Client: The target is an AraC family transcriptional regulator from Pseudomonas: MNSDHYAVLPNVACISAGPLRPWQERLAKQMLLDSLDTGISVSALAEACAMSRSYFTRKFKRSTGLAPQEWLRQQRIHKSKELLATSTMLLADIALECGFYDQPHFCRVFARAEGLTPLAWQQQLRVAA

The starting minibinder is: SFRKRKEKILEEQMEAAFKELIAFIRRFLRFKRYPRPYRERRRSPNREFYYYVSPEERRYKAQKKEDIERMDDLEEQLERVEKKQ

Folding the sequences together gives this model.
């Protein structure tokens, strides 16, 4: 019976798979939110938490259920919903304010996440009022 | 009650340390994005080429060391406060 496969794969990942400490999770989230429009490297997040990039990514995913870039994308969508609901900004301006490359990129990511285009989502909110 | 006051004091200490840590990291990240003139190549002792380190870069490196030491202190403080909660 060959056990080499088990020794290579699980030991380090299992030992290091715990969540971020509460202050680390808060710090990483705040750094991501501070950089919502520009983005931030996973290396910078990991350095702030005094750990390697891969170790940080695994712990962040354990703590939040999402990789750092996926979490950032979700926050960008959240902010865009707030702007759609509370402002008269053009979609192109909302896209740039939230850190999307342009309006088409914003619309694609939004539709993938929400199932509706930004305009359709905005109209659904107004009809419900 | 005394327990509520102790919990509030610890929460305020955690907030103050966290805000200070964020301020240091924000400054640290700005310096990482700053372009640096750098002309050093890998070299042997007998090469004449030397790189120049400007006074501003020297201050940045000295300040960076102090910022890192301060950040380590703040992280230890956060750990201690979280263990008490």
């Amino acid at each position: 019976m060959n056990s080499d496969h088990y020794a290579v794969l699980p030991n380090v990942a299992c030992i290091s798979a715990g969540p971020l400490r509460p202050w680390q999770e808060r710090l990483a989230k705040q750094m991501l939110l501070d950089s919502l429009d520009t983005g931030i490297s996973v290396s910078a997040l990991a350095e702030a938490c005094a750990m390697s990039r891969s170790y940080f990514t695994r712990k962040f995913k354990r703590s939040t259920g999402l990789a750092p870039q996926e979490w950032l994308r979700q926050q960008r969508i959240h902010k865009s919903k707030e702007l759609l609901a509370t402002s008269t900004m053009l979609l192109a301006d909302i896209a740039l304010e939230c850190g999307f490359y342009d309006q088409p990129h914003f619309c694609r990511v939004f539709a993938r996440a929400e199932g509706l285009t930004p305009l359709a989502w905005q109209q659904q909110l107004r009809v419900a009022a | 009650s005394f327990r509520k006051r102790k919990e509030k004091i610890l929460e305020e200490q955690m907030e103050a340390a966290f805000k200070e840590l964020i301020a240091f990291i924000r400054r640290f990240l700005r310096f990482k994005r700053y372009p640096r003139p750098y002309r050093e190549r890998r070299r042997s002792p007998n090469r004449e080429f030397y790189y120049y380190v400007s006074p501003e870069e020297r201050r940045y490196k000295a300040q960076k060391k102090e910022d890192i030491e301060r950040m380590d202190d703040l992280e230890e403080q956060l750990e201690r406060v979280e263990k008490k909660q």

Consultant: All structures and binding outcomes here are predictions, with no affinity measurements behind them.

Client: What does p.Leu78Met do to the binder?

Consultant: It is predicted to impair binding. Leu78, in the binder's second helix, rests against target Trp23. Flexible methionine may fit that ring less snugly, but the variant cannot be placed reliably.

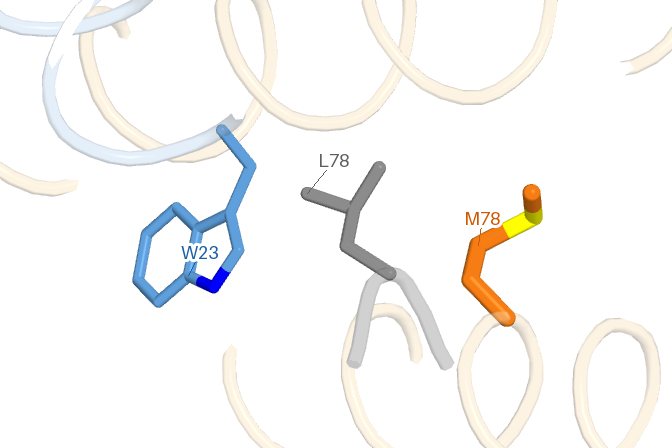
Overlay of p.Leu78Met near target Trp23, with the old side chain gray, the new one orange and target residues blue. The close-ups each come from a single predicted structure, whose polar contacts are dashed; a bond that most other predictions lack is treated as absent in the text.

Client: And p.Glu57His, in the same helix?

Consultant: Predicted affinity decreases, and the binding position becomes uncertain. Binder Glu57 has no stable target partner, so contacts don't explain this.

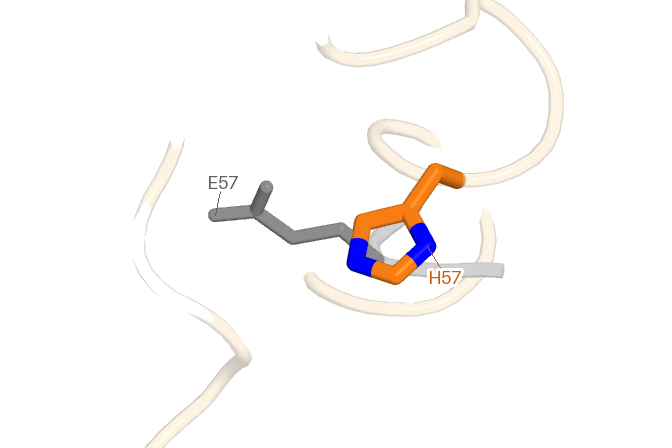
Overlay of p.Glu57His, with no target residue nearby.

Client: What about p.Leu21Ile with p.Asp72Asn?

Consultant: The pair underperforms in silico, with no dependable placement. Leu21, in the binder's first helix, lies against target Trp23 and Leu27, while binder Asp72 has no steady contact. Isoleucine's different branching might disturb the packing, but neither substitution is isolated.

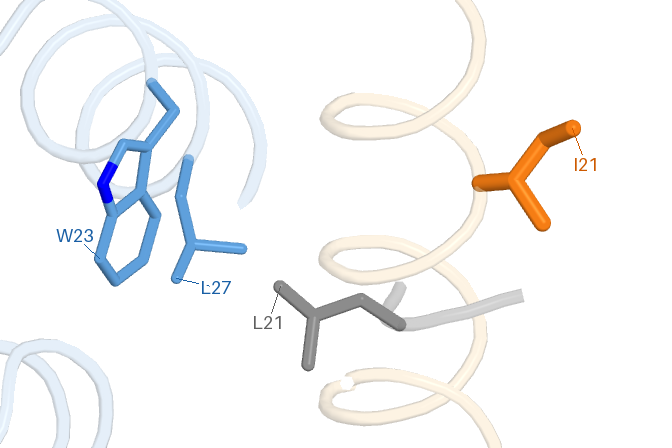
Overlay of p.Leu21Ile beside target Trp23 and Leu27.

Client: How do p.Glu15Ala, p.Phe18Trp and p.Lys32Leu fare together?

Consultant: They are predicted to impair binding and leave the arrangement unresolved. They remove two salt bridges from the first helix, binder Glu15 to target Arg26 and binder Lys32 to target Glu47. They also enlarge the ring that meets target Arg26 and Leu27. Any of these could be responsible.

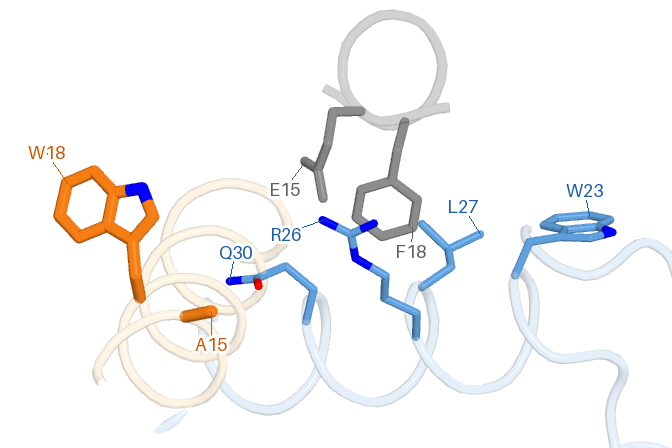
Overlay of p.Phe18Trp and p.Glu15Ala near target Trp23, Arg26, Leu27 and Gln30.

Client: What happens with p.Ile68Ala?

Consultant: Predicted affinity falls, and no clear docking emerges. Ile68, in the binder's second helix, makes no lasting target contact in the current lead, so the cause is unclear.

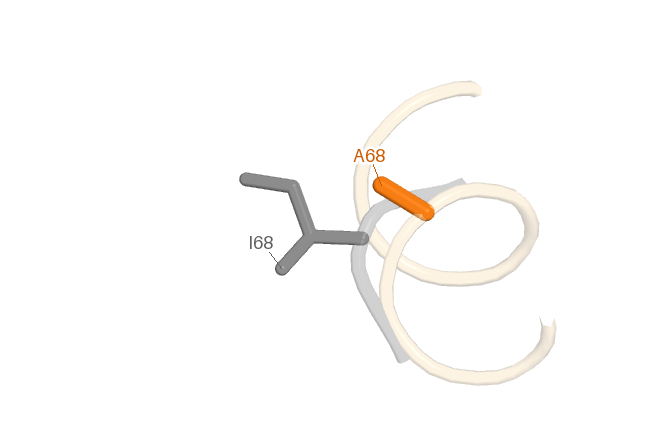
Overlay of p.Ile68Ala, with no target residue in range.

Client: And p.Phe28Val with p.Glu82Lys?

Consultant: This variant underperforms in silico and has no settled position. Binder Phe28 only grazes target Glu47. Binder Glu82 touches target Pro22 and Trp23 and hydrogen-bonds to the latter's backbone. Lysine cannot accept a hydrogen bond, which may matter, though both substitutions are suspects.

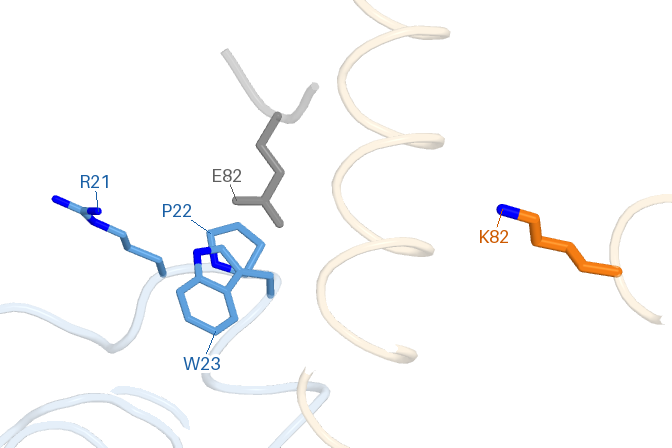
Overlay of p.Glu82Lys near target Arg21, Pro22 and Trp23.

Client: What about p.Ile9Glu with p.Pro55Lys?

Consultant: They are predicted to impair binding, and the modelled complex is unreliable. These binder positions, one in each helix, lack steady target contacts, so the interface offers no explanation.

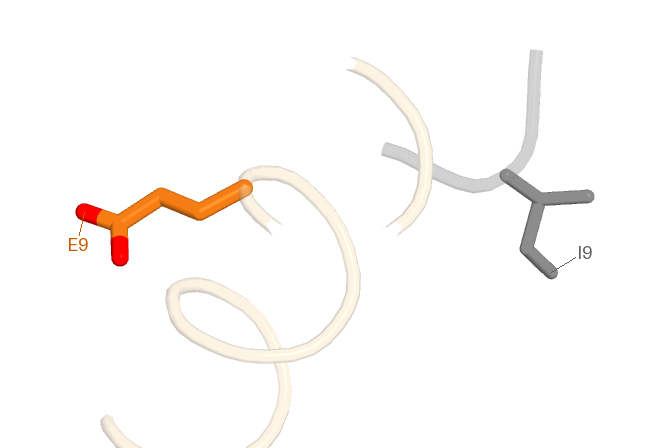
Overlay of p.Ile9Glu, with no target residue close by.

Client: How does p.Phe18Val with p.Ile22Val compare?

Consultant: Predicted affinity decreases, with no trustworthy placement. Binder Phe18 and Ile22 both cover target Leu27, also reaching target Arg26 and Gln30 respectively. Two smaller side chains probably bury less of that surface.

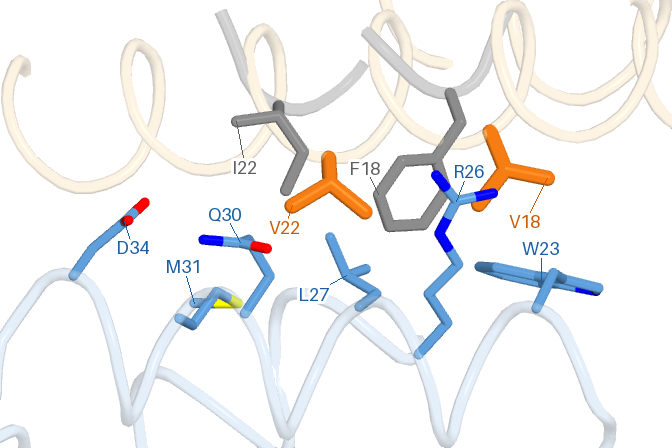
Overlay of p.Phe18Val and p.Ile22Val facing target Arg26, Leu27, Gln30 and their neighbors.

Client: And p.Leu78Ile with p.Glu82Arg?

Consultant: The combination underperforms in silico, its docking uncertain. Both original binder residues contact target Trp23, so altered packing or the loss of Glu82's hydrogen bond could contribute.

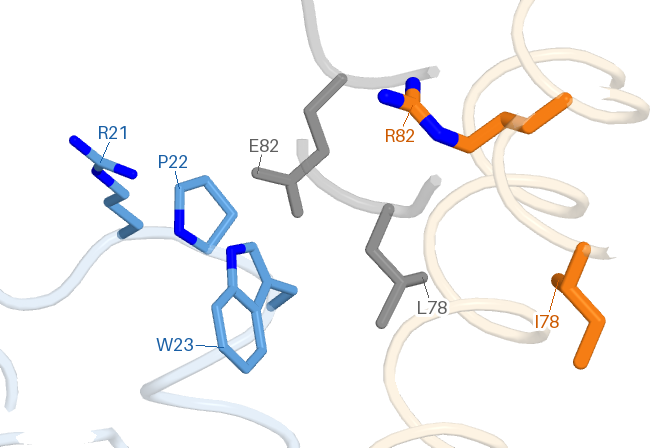
Overlay of p.Glu82Arg and p.Leu78Ile near target Arg21, Pro22 and Trp23.

Client: What does p.Glu82Gln do alone?

Consultant: It is predicted to impair binding, again without a clear position. Glutamine keeps roughly the shape and can still accept a hydrogen bond from target Trp23's backbone, so the negative charge may be what counts here.

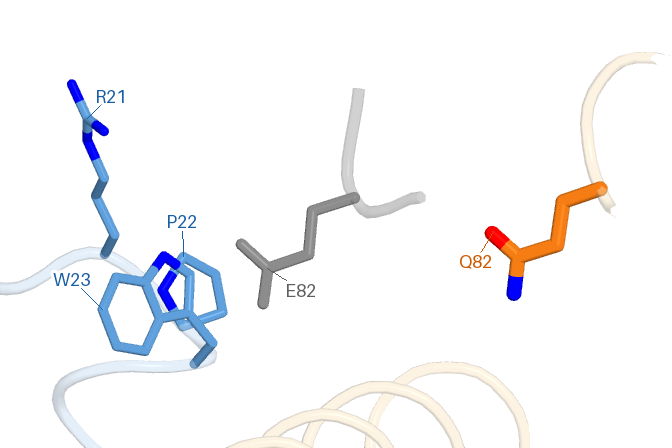
Overlay of p.Glu82Gln near target Arg21, Pro22 and Trp23.

Client: And p.Phe28Ala?

Consultant: Predicted affinity drops, and the placement is doubtful. Binder Phe28's faint contact with target Glu47 hardly explains that. Both variants that shrink this ring lose ground, so it may support the binder's own fold.

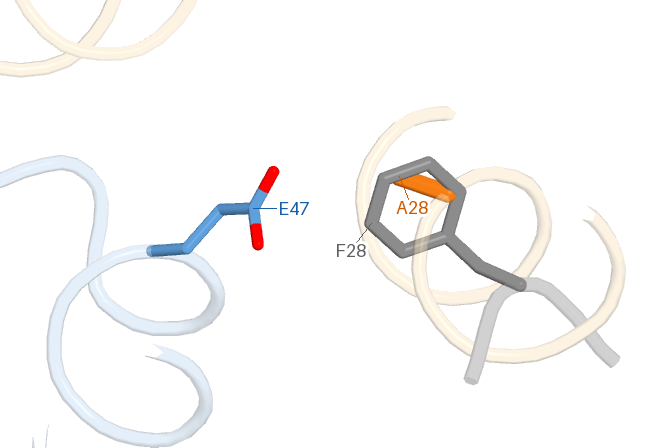
The p.Phe28Ala substitution beside target Glu47.

Client: What about p.Pro45Gly, p.Gln63Arg and p.Glu82Arg?

Consultant: They underperform in silico and yield no reliable complex. Neither the binder's loop residue Pro45 nor its helical Gln63 steadily touches the target. Losing binder Glu82's charge near target Trp23 fits the earlier pattern, without being isolated here.

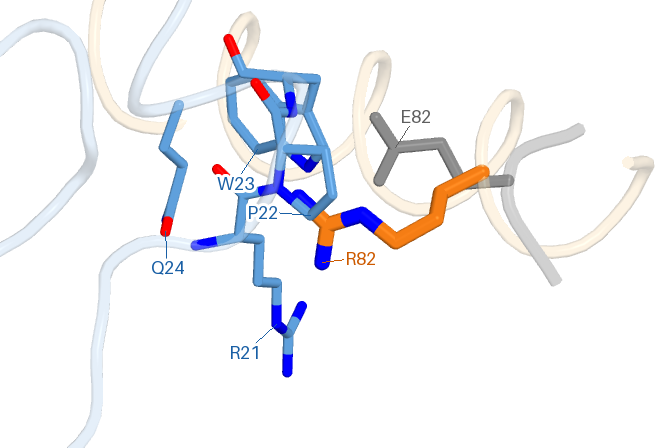
Overlay of p.Glu82Arg near target Arg21, Pro22, Trp23 and Gln24.

Client: How do p.Lys19Gln, p.Lys64Val and p.Asp72Asn fare?

Consultant: Predicted affinity increases greatly, and this variant becomes the current lead. None of the three original residues has a steady target contact. Now binder Gln19 brushes target Arg26, binder Val64 sits against target Ala48, and binder Asn72 hydrogen-bonds to target Trp23.

The binder also shifts. Its Ile68 settles onto target Trp23, Cys49 and Ala50, while its Glu75 and Leu78 lose their packing on Trp23, and its Glu79 loses a hydrogen bond there. Nonpolar valine plausibly suits the alanine surface better than lysine, but no single substitution earns the credit, and p.Asp72Asn also appears in an earlier losing pair.

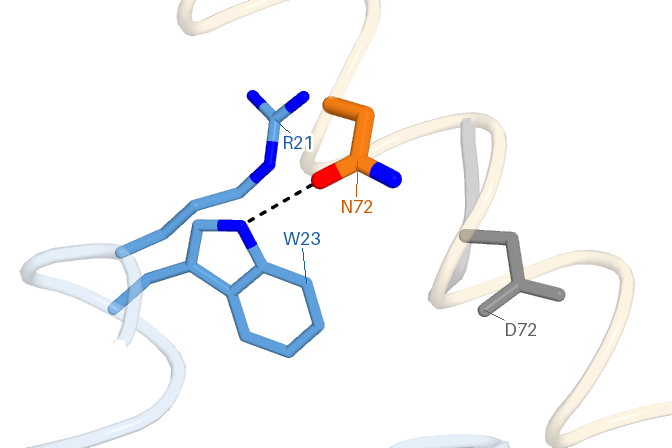
The p.Asp72Asn substitution near target Arg21 and Trp23, with the old binder laid onto the new pose.

Client: What do p.Leu21Ile and p.Ile22Leu do on that background?

Consultant: They are predicted to improve binding, and both carry forward into the current lead. Binder position 21 loses its contact with target Leu27, while binder Leu22 meets target Leu27 and Gln30 just as isoleucine does. Binder Glu75 also stops leaning on target Arg21. Leucine's greater preference for helices might help, but the contacts don't explain the gain.

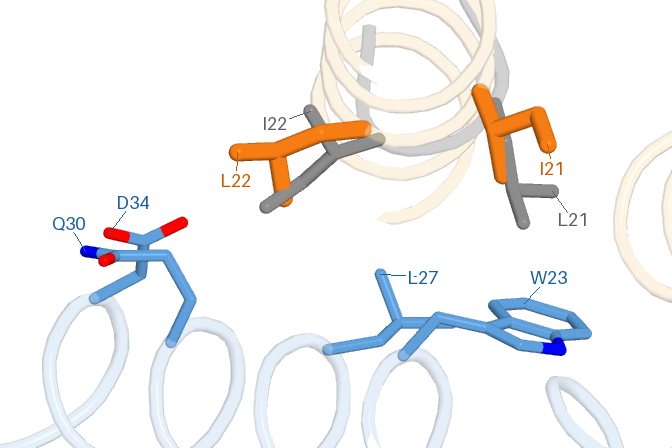
The p.Ile22Leu and p.Leu21Ile substitutions near target Trp23, Leu27, Gln30 and Asp34.

Client: And p.Met71Ala with p.Asn72Glu?

Consultant: Predicted affinity decreases sharply, and the binder has no dependable position. Binder Met71 lies against target Trp23, and binder Asn72 hydrogen-bonds to target Arg21 and Trp23. Alanine gives up nonpolar bulk, and glutamate is longer and cannot donate a hydrogen bond. Either could undermine this patch.

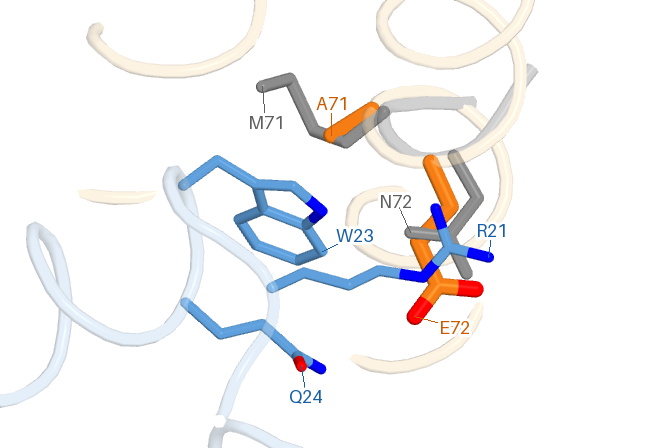
Overlay of p.Asn72Glu and p.Met71Ala near target Arg21, Trp23 and Gln24.

Client: What about p.Glu76Asp?

Consultant: It outperforms the current lead in silico and replaces it. In the binder's second helix, Asp76 keeps glutamate's salt bridge to target Arg21. Neighboring Glu75 gains contact with target Pro22 and a hydrogen bond to the backbone of target Trp23. The shorter acid may let the helix sit closer.

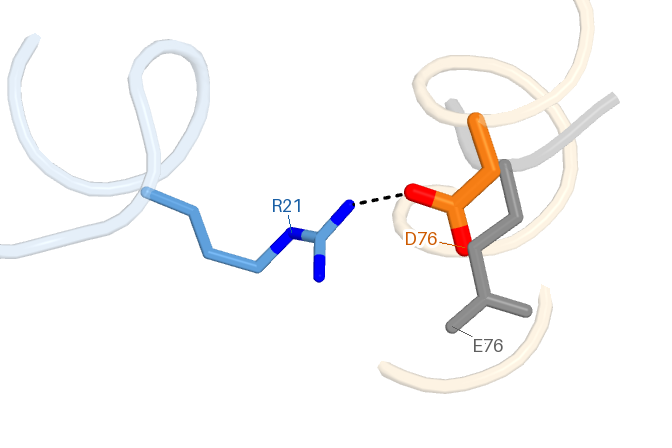
The p.Glu76Asp substitution beside target Arg21.

Client: And p.Met14Leu, p.Gln19Arg and p.Leu22Lys?

Consultant: They are predicted to impair binding, so the current lead stands. Binder position 14 has no steady contact either way, and position 19 loses its light touch on target Arg26. Binder Lys22 still meets target Leu27 and Gln30, adding a hydrogen bond to Gln30 and a salt bridge to target Asp34.

Binder Phe18, Ile21 and Ile25 gain contacts with target Gln30, Trp23 and Ala48 respectively, but Ile25 leaves target Leu27. Poorer nonpolar cover of Leu27 may outweigh the additions, although no substitution is isolated.

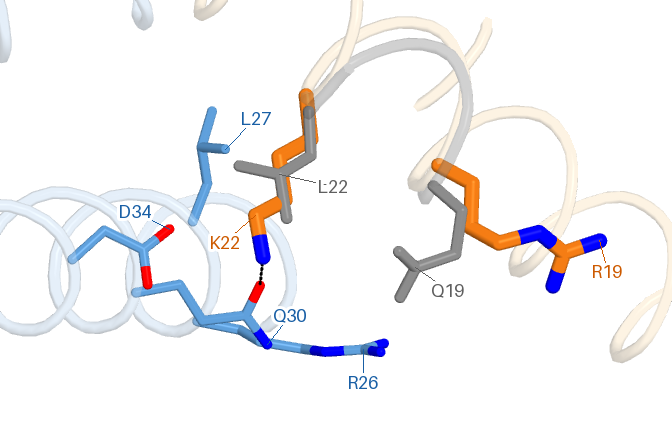
The p.Leu22Lys and p.Gln19Arg substitutions near target Arg26, Leu27, Gln30 and Asp34.

Client: Which design is best overall?

Consultant: The one carrying p.Lys19Gln, p.Leu21Ile, p.Ile22Leu, p.Lys64Val, p.Asp72Asn and p.Glu76Asp. It far outperforms the start in silico, with a confidently modelled interface. Its sequence is: SFRKRKEKILEEQMEAAFQEILAFIRRFLRFKRYPRPYRERRRSPNREFYYYVSPEERRYKAQVKEDIERMNDLEDQLERVEKKQ

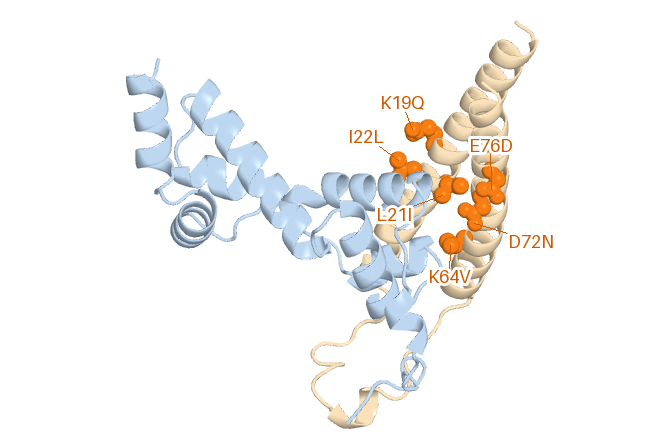
The final complex, with the target pale blue, the binder pale orange and the changed side chains as orange spheres.

Client: So what does this target want from a binder?

Consultant: The predictions favor nonpolar cover of two neighboring patches. Binder Phe18, Leu22 and Ile25 surround target Leu27, while binder Val64, Ile68 and Met71 cover the surface formed by target Trp23, Ala48, Cys49 and Ala50.

Around these, they favor matched polar partners. Binder Asn72 hydrogen-bonds to target Arg21 and Trp23, and the binder's acidic Glu75 and Asp76 pair with Arg21. Binder Glu15, Arg26 and Lys32 form salt bridges with target Arg26, Asp34 and Glu47 respectively. Binder Glu57 sits near the like-charged target Glu47, a possible weakness untested in this arrangement.

They disfavor shrinking binder Phe28 and, on evidence from combined substitutions, trimming positions 18, 22 and 71, putting a charge at 22 or replacing Asn72 with glutamate. Binder Leu78 and Glu82 are sensitive in the starting arrangement but lie outside the final interface, so judge each substitution against the way the binder currently sits.